The target is a CBS domain-containing protein from Haloferax.

Target sequence: MHVAEIMTEEVATADAKDSLADCARTMLSEGAGSVVVVDGDRPIGIVTESDILRAGIEADEPLSALPVRANMSSPIKWVRPGLSTRVAAEKMREERVKKLVVVEDMEMVGIVTVTDIVFRLSDVAQDIGDVVGLREKWDSDRRFR

Starting minibinder: SYMLDKLQRLAKDLDENGKYMSDDEILSKILSFIIDLIDFLGVDDEDGKPKDEEEIADSRGEFFSTLFDLKKKYL

Predicted structure:
Amino acid sequence: MHVAEIMTEEVATADAKDSLADCARTMLSEGAGSVVVVDGDRPIGIVTESDILRAGIEADEPLSALPVRANMSSPIKWVRPGLSTRVAAEKMREERVKKLVVVEDMEMVGIVTVTDIVFRLSDVAQDIGDVVGLREKWDSDRRFR
Amino acid sequence: SYMLDKLQRLAKDLDENGKYMSDDEILSKILSFIIDLIDFLGVDDEDGKPKDEEEIADSRGEFFSTLFDLKKKYL
């Protein structure tokens, strides 16, 4: 199973000249938990919801006054779309990140997250459970608490 | 079951010791478990066969409920 099979291809972006308010608006409008910061076509950093919350508390200024470049995580951490899910998870652990930008031929083609990996593993386990008839047993067990 | 026991020990460790851990340490422990789960399920293997299909069948509901709770709390 490869990164390309689990990644999100639609990536929310912000320009390096933008404010955190621009990032927050993009997150809300696109339903994204993070925004990749670009300088021209080159991805240079990431801003997460947590980054915005932290900056807002620490700066005590409007988000429109807080520049993206001073508040983003950089440099980006990335993987190729042809690498395995295991290699992606290993890189997330080594780099201490929840997200990796997916880059092919010097172009950003997606983003892959720990959440994407967890959902895919859940799908695989569902398929195995269906073969052995686990679904009906599992539904019964959910009601015992 | 082997994978459920590992997950439950992780959850207990985070509940008891998480206040003494950095966010990076917590993430590292969760990703280490996720890597073990990738290997156990065989999702990257050529034959794609899990190590123990009956373990998955017997404990699937409790296992993924616990895993999603950890993801929601820490990720």

All structures here, and the direction of every shift in binding, are computational predictions that no measurement has confirmed.

## Candidate 1: S32R

S32R, in the binder's second helix, performs about like the starting design in silico. Ser32 hydrogen-bonds to target Arg93, whereas Arg32 lies against it, bringing like charges together. Binder Ser28 picks up hydrogen bonding to that same arginine, which may offset the cost. The starting design remains the parent.

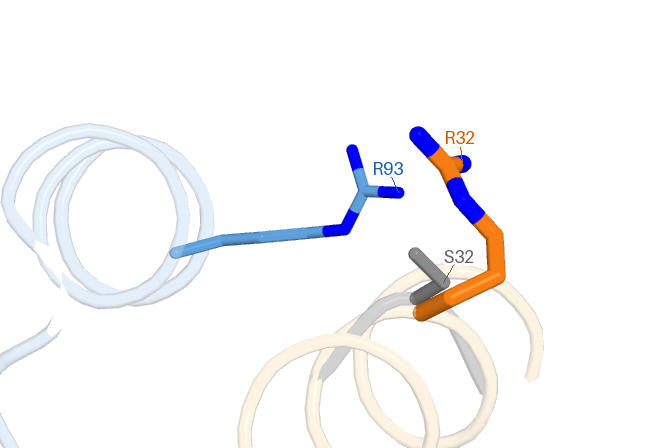
S32R beside target Arg93, with the old side chain in gray, the new one in orange and the target in blue. Throughout, dashed lines are the polar contacts of just the one model drawn; some don't hold up in repeat predictions, and the text doesn't count them.

## Candidate 2: R60K

The loop change R60K comes out level with the parent and is not kept. Like Arg60, Lys60 touches target Gln126, and it adds a hydrogen bond to that residue's backbone and a salt bridge to target Asp130. Such polar contacts compete with water, which may explain why they bring no predicted gain.

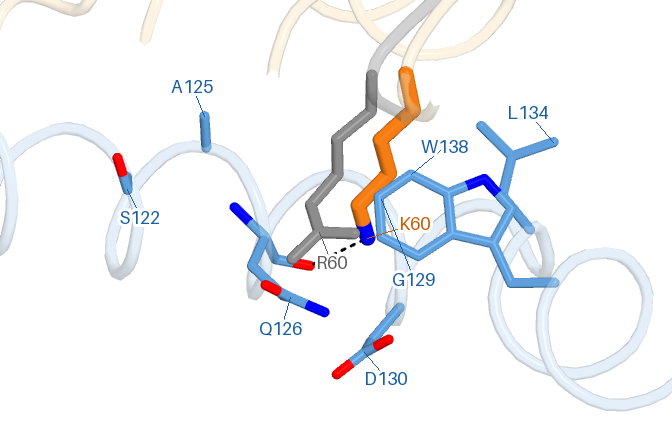
R60K with nearby target residues, including Gln126 and Asp130.

## Candidate 3: D24E

Lengthening an acid in helix 2 with D24E makes no real difference in silico. Asp24 rests against target Arg96, and the longer Glu24 also forms a salt bridge with it. Another bridge appears between binder Glu53 and target Arg135, but the added charge pairing seems to count for little. Asp24 stays.

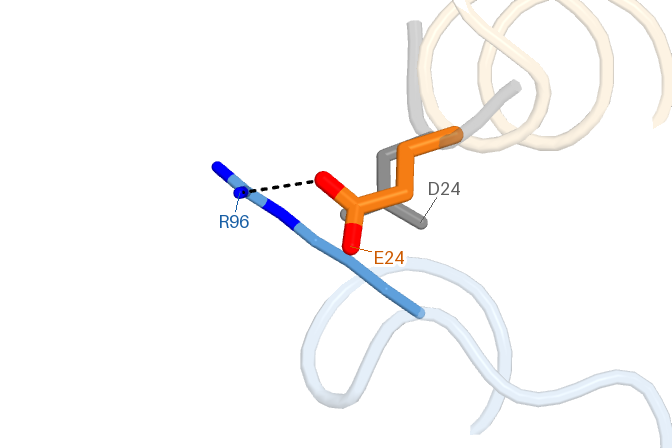
D24E next to target Arg96.

## Candidate 4: E53V

E53V, in helix 3, outperforms the parent in silico. Both side chains contact target Ile128, but valine offers a wholly nonpolar surface where glutamate brought a charge, plausibly a better match for an isoleucine.

The surroundings shift too: binder Pro50 meets target Val124 and binder Leu75 meets target Lys98, while binder Leu41 and Ile56 lose contacts. The benefit may therefore not be purely local. This candidate becomes the parent.

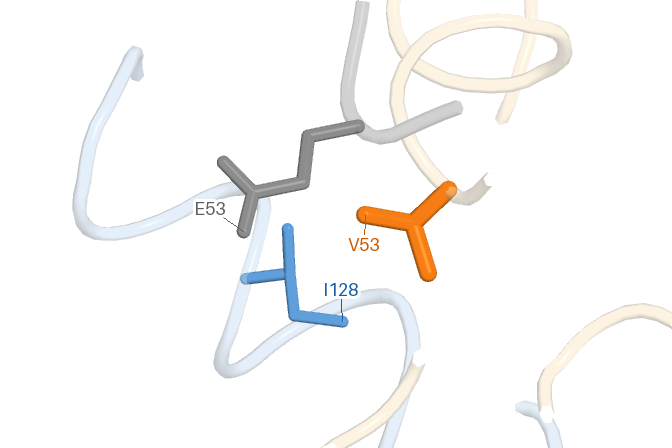
E53V alongside target Ile128.

## Candidate 5: S32A

With S32A in helix 2, the design ties with its parent. Removing the hydroxyl removes the hydrogen bond to target Arg93, and Ala32 only grazes that residue. The backbone of binder Ser28 bonds to the arginine instead, which suggests the serine's contribution is replaceable. The change is set aside.

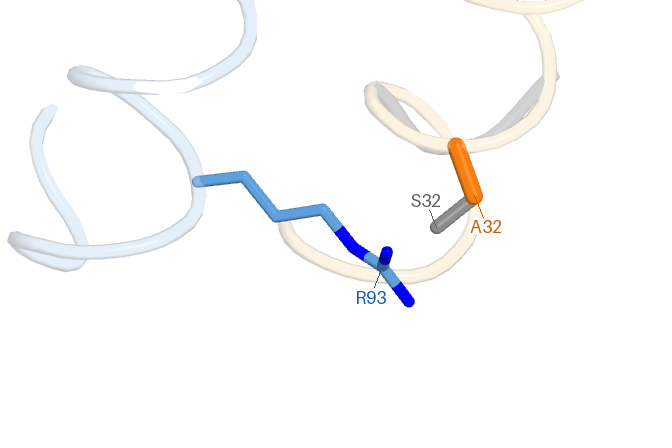
S32A near target Arg93.

## Candidate 6: I35A

I35A, also in helix 2, underperforms in silico and is dropped. Ile35 spans target Arg86, Ala89, Glu90 and Arg93, while Ala35 reaches only Arg86. The hydrogen bond from binder Ser32 to target Arg93 disappears as well. Although this patch is mostly charged, its side chains have hydrocarbon stems, and alanine is probably too small to cover them.

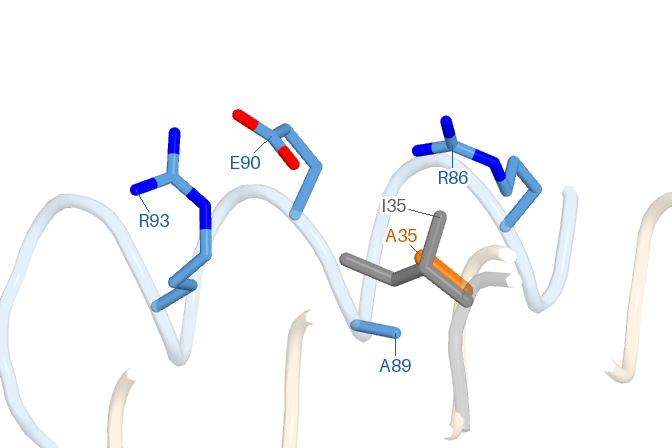
I35A among target Arg86, Ala89, Glu90 and Arg93.

## Candidate 7: D52N

In the loop just before helix 3, D52N yields a candidate that outperforms the parent in silico. Neither Asp52 nor Asn52 has a lasting contact with the target, so the contacts do not explain the result. Removing a negative charge could affect the loop or longer-range electrostatics, but that is conjecture. D52N is carried forward with E53V.

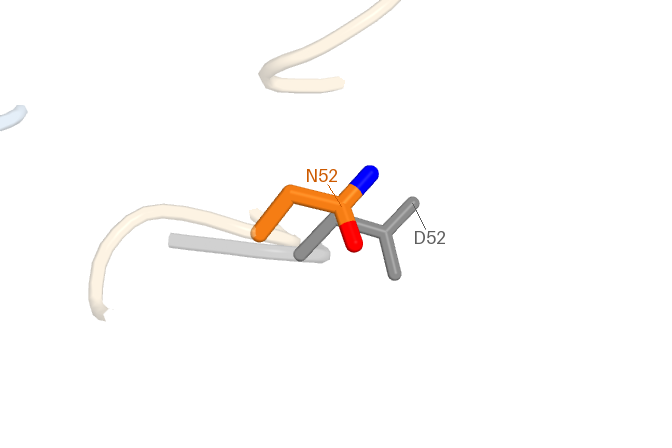
D52N on the binder, with no target residue close enough to draw.

## Candidate 8: I34L

Swapping isomers in helix 2 with I34L leaves predicted binding about where it was. Either side chain lies against target Val118. Binder Leu31 gains a contact with target Ala89, while binder Val53, Lys71 and Leu75 give up interactions. The position appears to accept either branching pattern, and the parent keeps Ile34.

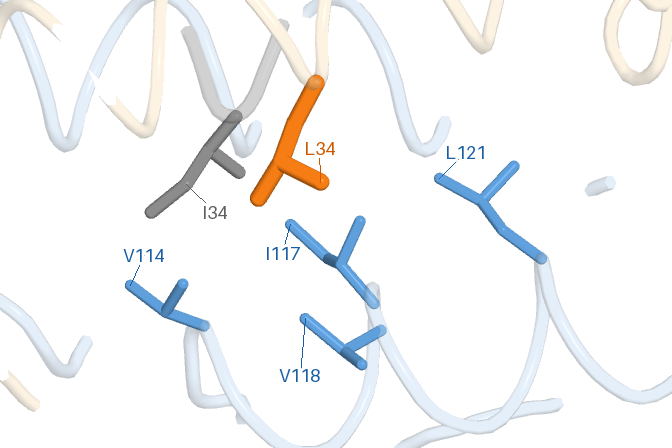
I34L with target Val114, Ile117, Val118 and Leu121.

## Candidate 9: D44N

D44N, in the loop after helix 2, matches the parent in silico and is not adopted. Asp44 hydrogen-bonds to the backbone of target Met1 and Arg86 and touches target Ser84 and Thr85. Asn44 retains only the Met1 bond and the Ser84 contact. Neither the charge nor the lost interactions seem essential here.

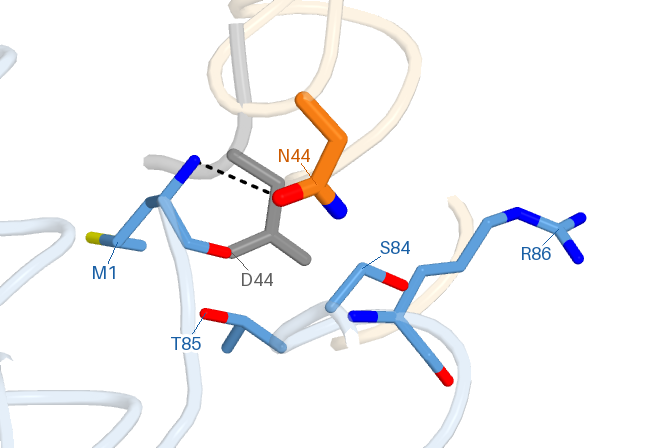
D44N beside target Met1, Ser84, Thr85 and Arg86.

## Candidate 10: K71I

The helix 4 change K71I outperforms the parent in silico. Lys71 leans on target Thr115 and hydrogen-bonds to it, whereas Ile71 engages target Val118, which binder Ile34 and Phe68 also touch. A likely reading is that extending this hydrophobic cluster is worth more than a polar bond from a flexible, charged side chain. The parent now carries E53V, D52N and K71I.

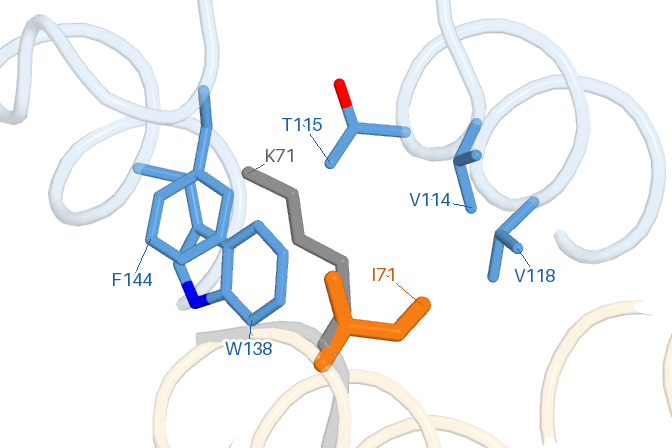
K71I, with the old binder overlaid on the new pose, near target residues including Val114, Thr115 and Val118.

## Candidate 11: S28Y

Adding an aromatic ring to helix 2 through S28Y is neutral in silico. Ser28 hardly reaches target Arg93, while Tyr28 settles against it. Tyrosine is often a good partner for arginine, but here the fuller contact brings no predicted advantage, so Ser28 stays.

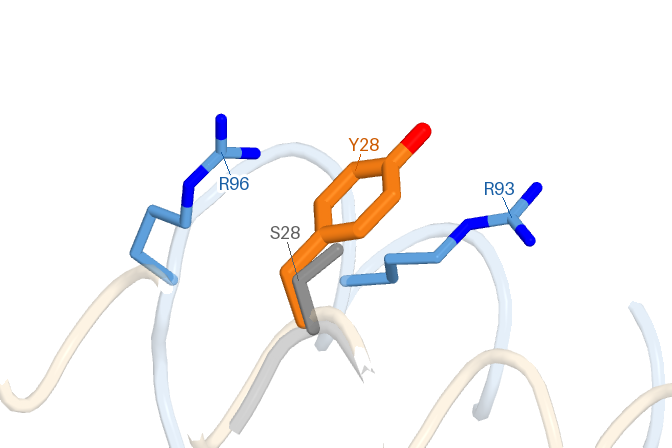
S28Y with target Arg93 and Arg96.

## Candidate 12: F68L

F68L, in helix 4, runs even with the parent. Leu68 preserves the phenylalanine's contacts with target Val118 and Phe119 and adds target Leu134 and Trp138. The ring therefore looks dispensable, although the wider contact gives no evident benefit. Phe68 is retained.

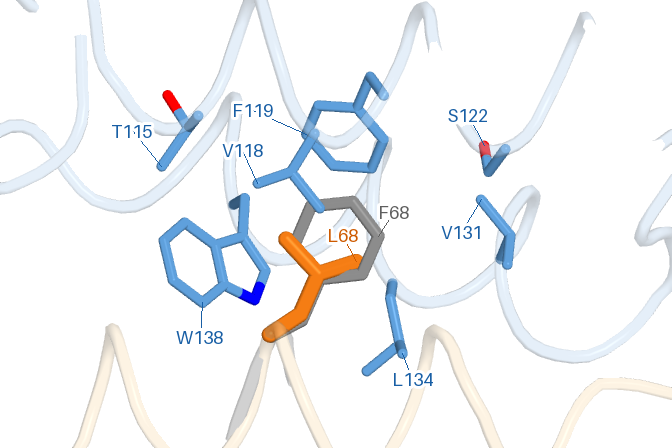
F68L amid target residues including Val118, Phe119, Leu134 and Trp138.

## Candidate 13: F68M

At the same position, F68M is on a par with the parent in silico and is not kept. Met68 holds on to target Val118 but loses target Phe119, and binder Ile56 parts from target Ala125. Phenylalanine, leucine and methionine all reach Val118, so that shared nonpolar contact may be enough.

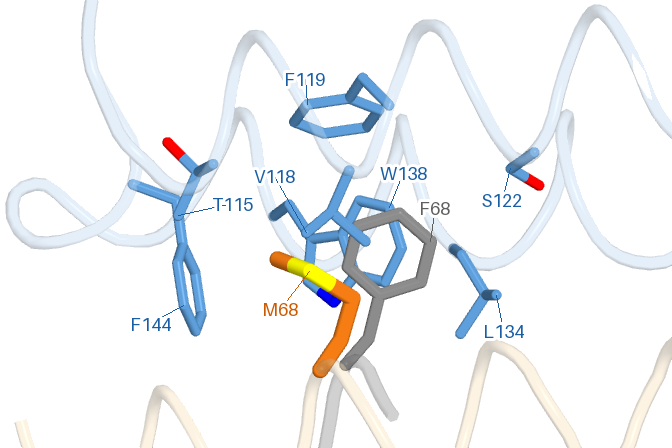
F68M with surrounding target residues, including Val118 and Phe119.

## Candidate 14: I35Y

Enlarging a helix 2 side chain with I35Y makes the design underperform in silico. Tyr35 touches target Arg86 and Glu90 but loses the isoleucine's contacts with target Ala89 and Arg93. Binder Ser32 also loses its hydrogen bond, and binder Asp39 no longer nestles against Arg86, though binder Asp44 now does.

With both a smaller and a larger residue falling short, the site seems to need a particular shape. Ile35 stays.

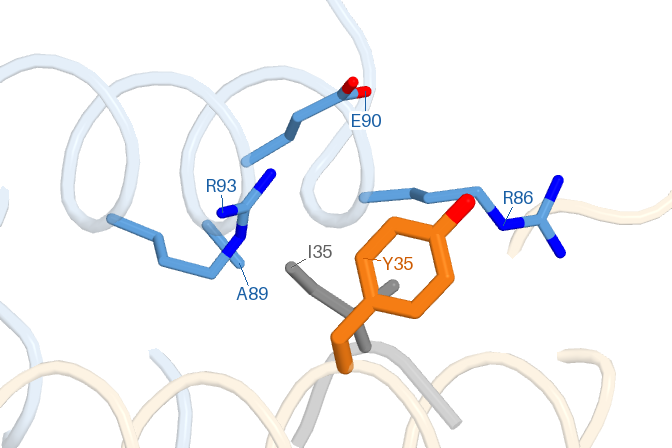
I35Y facing target Arg86, Ala89, Glu90 and Arg93.

## Candidate 15: L75V

Predicted binding is essentially unchanged by L75V at the binder's C-terminus. Val75 keeps the leucine's contact and backbone hydrogen bond with target Lys98 and also reaches target Val114. A backbone bond need not depend on the side chain, which may explain the tolerance. The parent keeps Leu75.

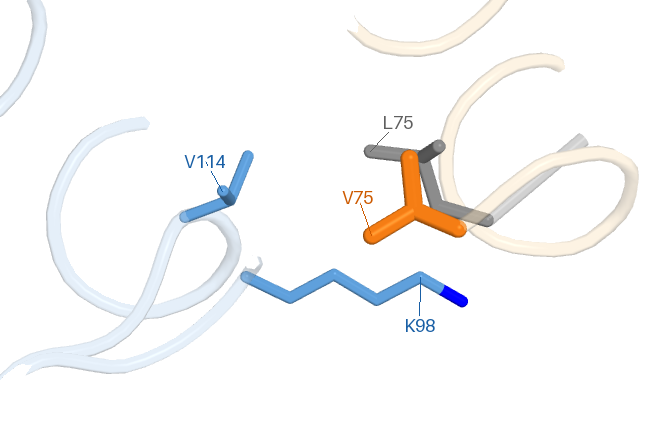
L75V next to target Lys98 and Val114.

## Candidate 16: D69M

D69M, in helix 4, neither outperforms nor underperforms the parent in silico. Neither Asp69 nor Met69 engages the target consistently, so the added hydrophobic surface presumably has no partner. Removing an acid is evidently not enough at every position, and the change is left out.

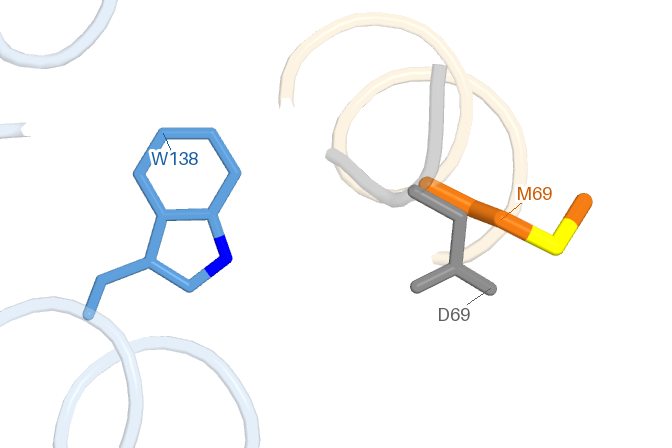
D69M with target Trp138.

## Candidate 17: D24Y

In helix 2, D24Y fares about the same as the parent and is not taken up. Tyr24 rests against target Arg96, as Asp24 does. Since glutamate was also neutral here, the position appears fairly indifferent to size and charge.

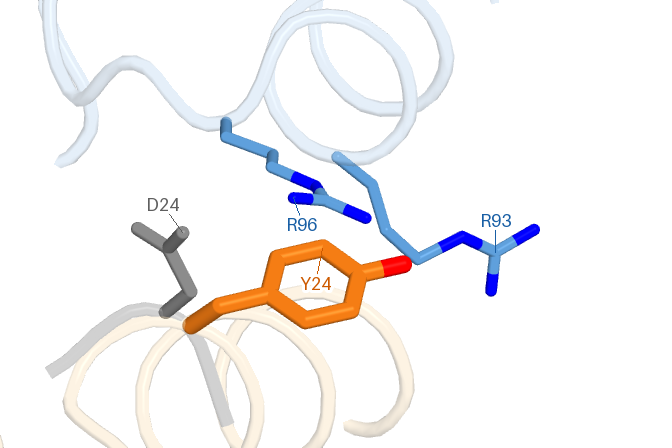
D24Y near target Arg93 and Arg96.

## The resulting design

The best of the series is candidate 10, which combines D52N, E53V and K71I and outperforms the starting design in silico by a wide margin.

Its sequence is: SYMLDKLQRLAKDLDENGKYMSDDEILSKILSFIIDLIDFLGVDDEDGKPKNVEEIADSRGEFFSTLFDLIKKYL

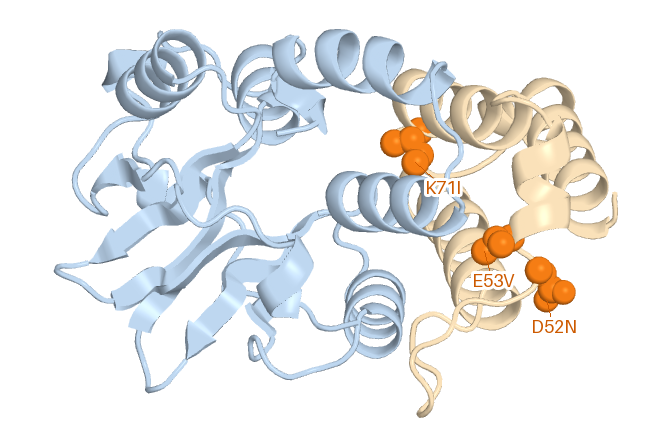
The whole complex, with the target in pale blue, the binder in pale orange and the changed side chains Asn52, Val53 and Ile71 as orange spheres.

## What the predictions favor

The predictions favor a largely hydrophobic binder face laid along the target's helices. Binder Ile34, Phe64, Leu67, Phe68 and Ile71 gather around target Val118, while binder Leu37, Ile38, Leu41 and Val43 cover target Leu121. Binder Leu27 lies by target Arg96, Val97 and Lys98, and binder Leu31 by target Met92, Arg93 and Val114. Most of these positions were never varied, so their importance is inferred from the modelled structure.

Among the binder positions tested, 35 looks the most demanding, with isoleucine preferred over both alanine and tyrosine. Branched nonpolar side chains are favored over the original charged ones at 71 and at 53, which sits against target Ala125 in the final model. Asparagine is favored over aspartate at 52, for reasons the contacts do not reveal. Positions 34, 68 and 75 accept the other hydrophobic residues tried.

The predictions argue against shrinking or enlarging Ile35, or restoring the charges at 52, 53 and 71. They also give little reason to chase extra salt bridges at 24 and 60, tyrosines at 24 and 28, or a hydrophobic side chain at 69.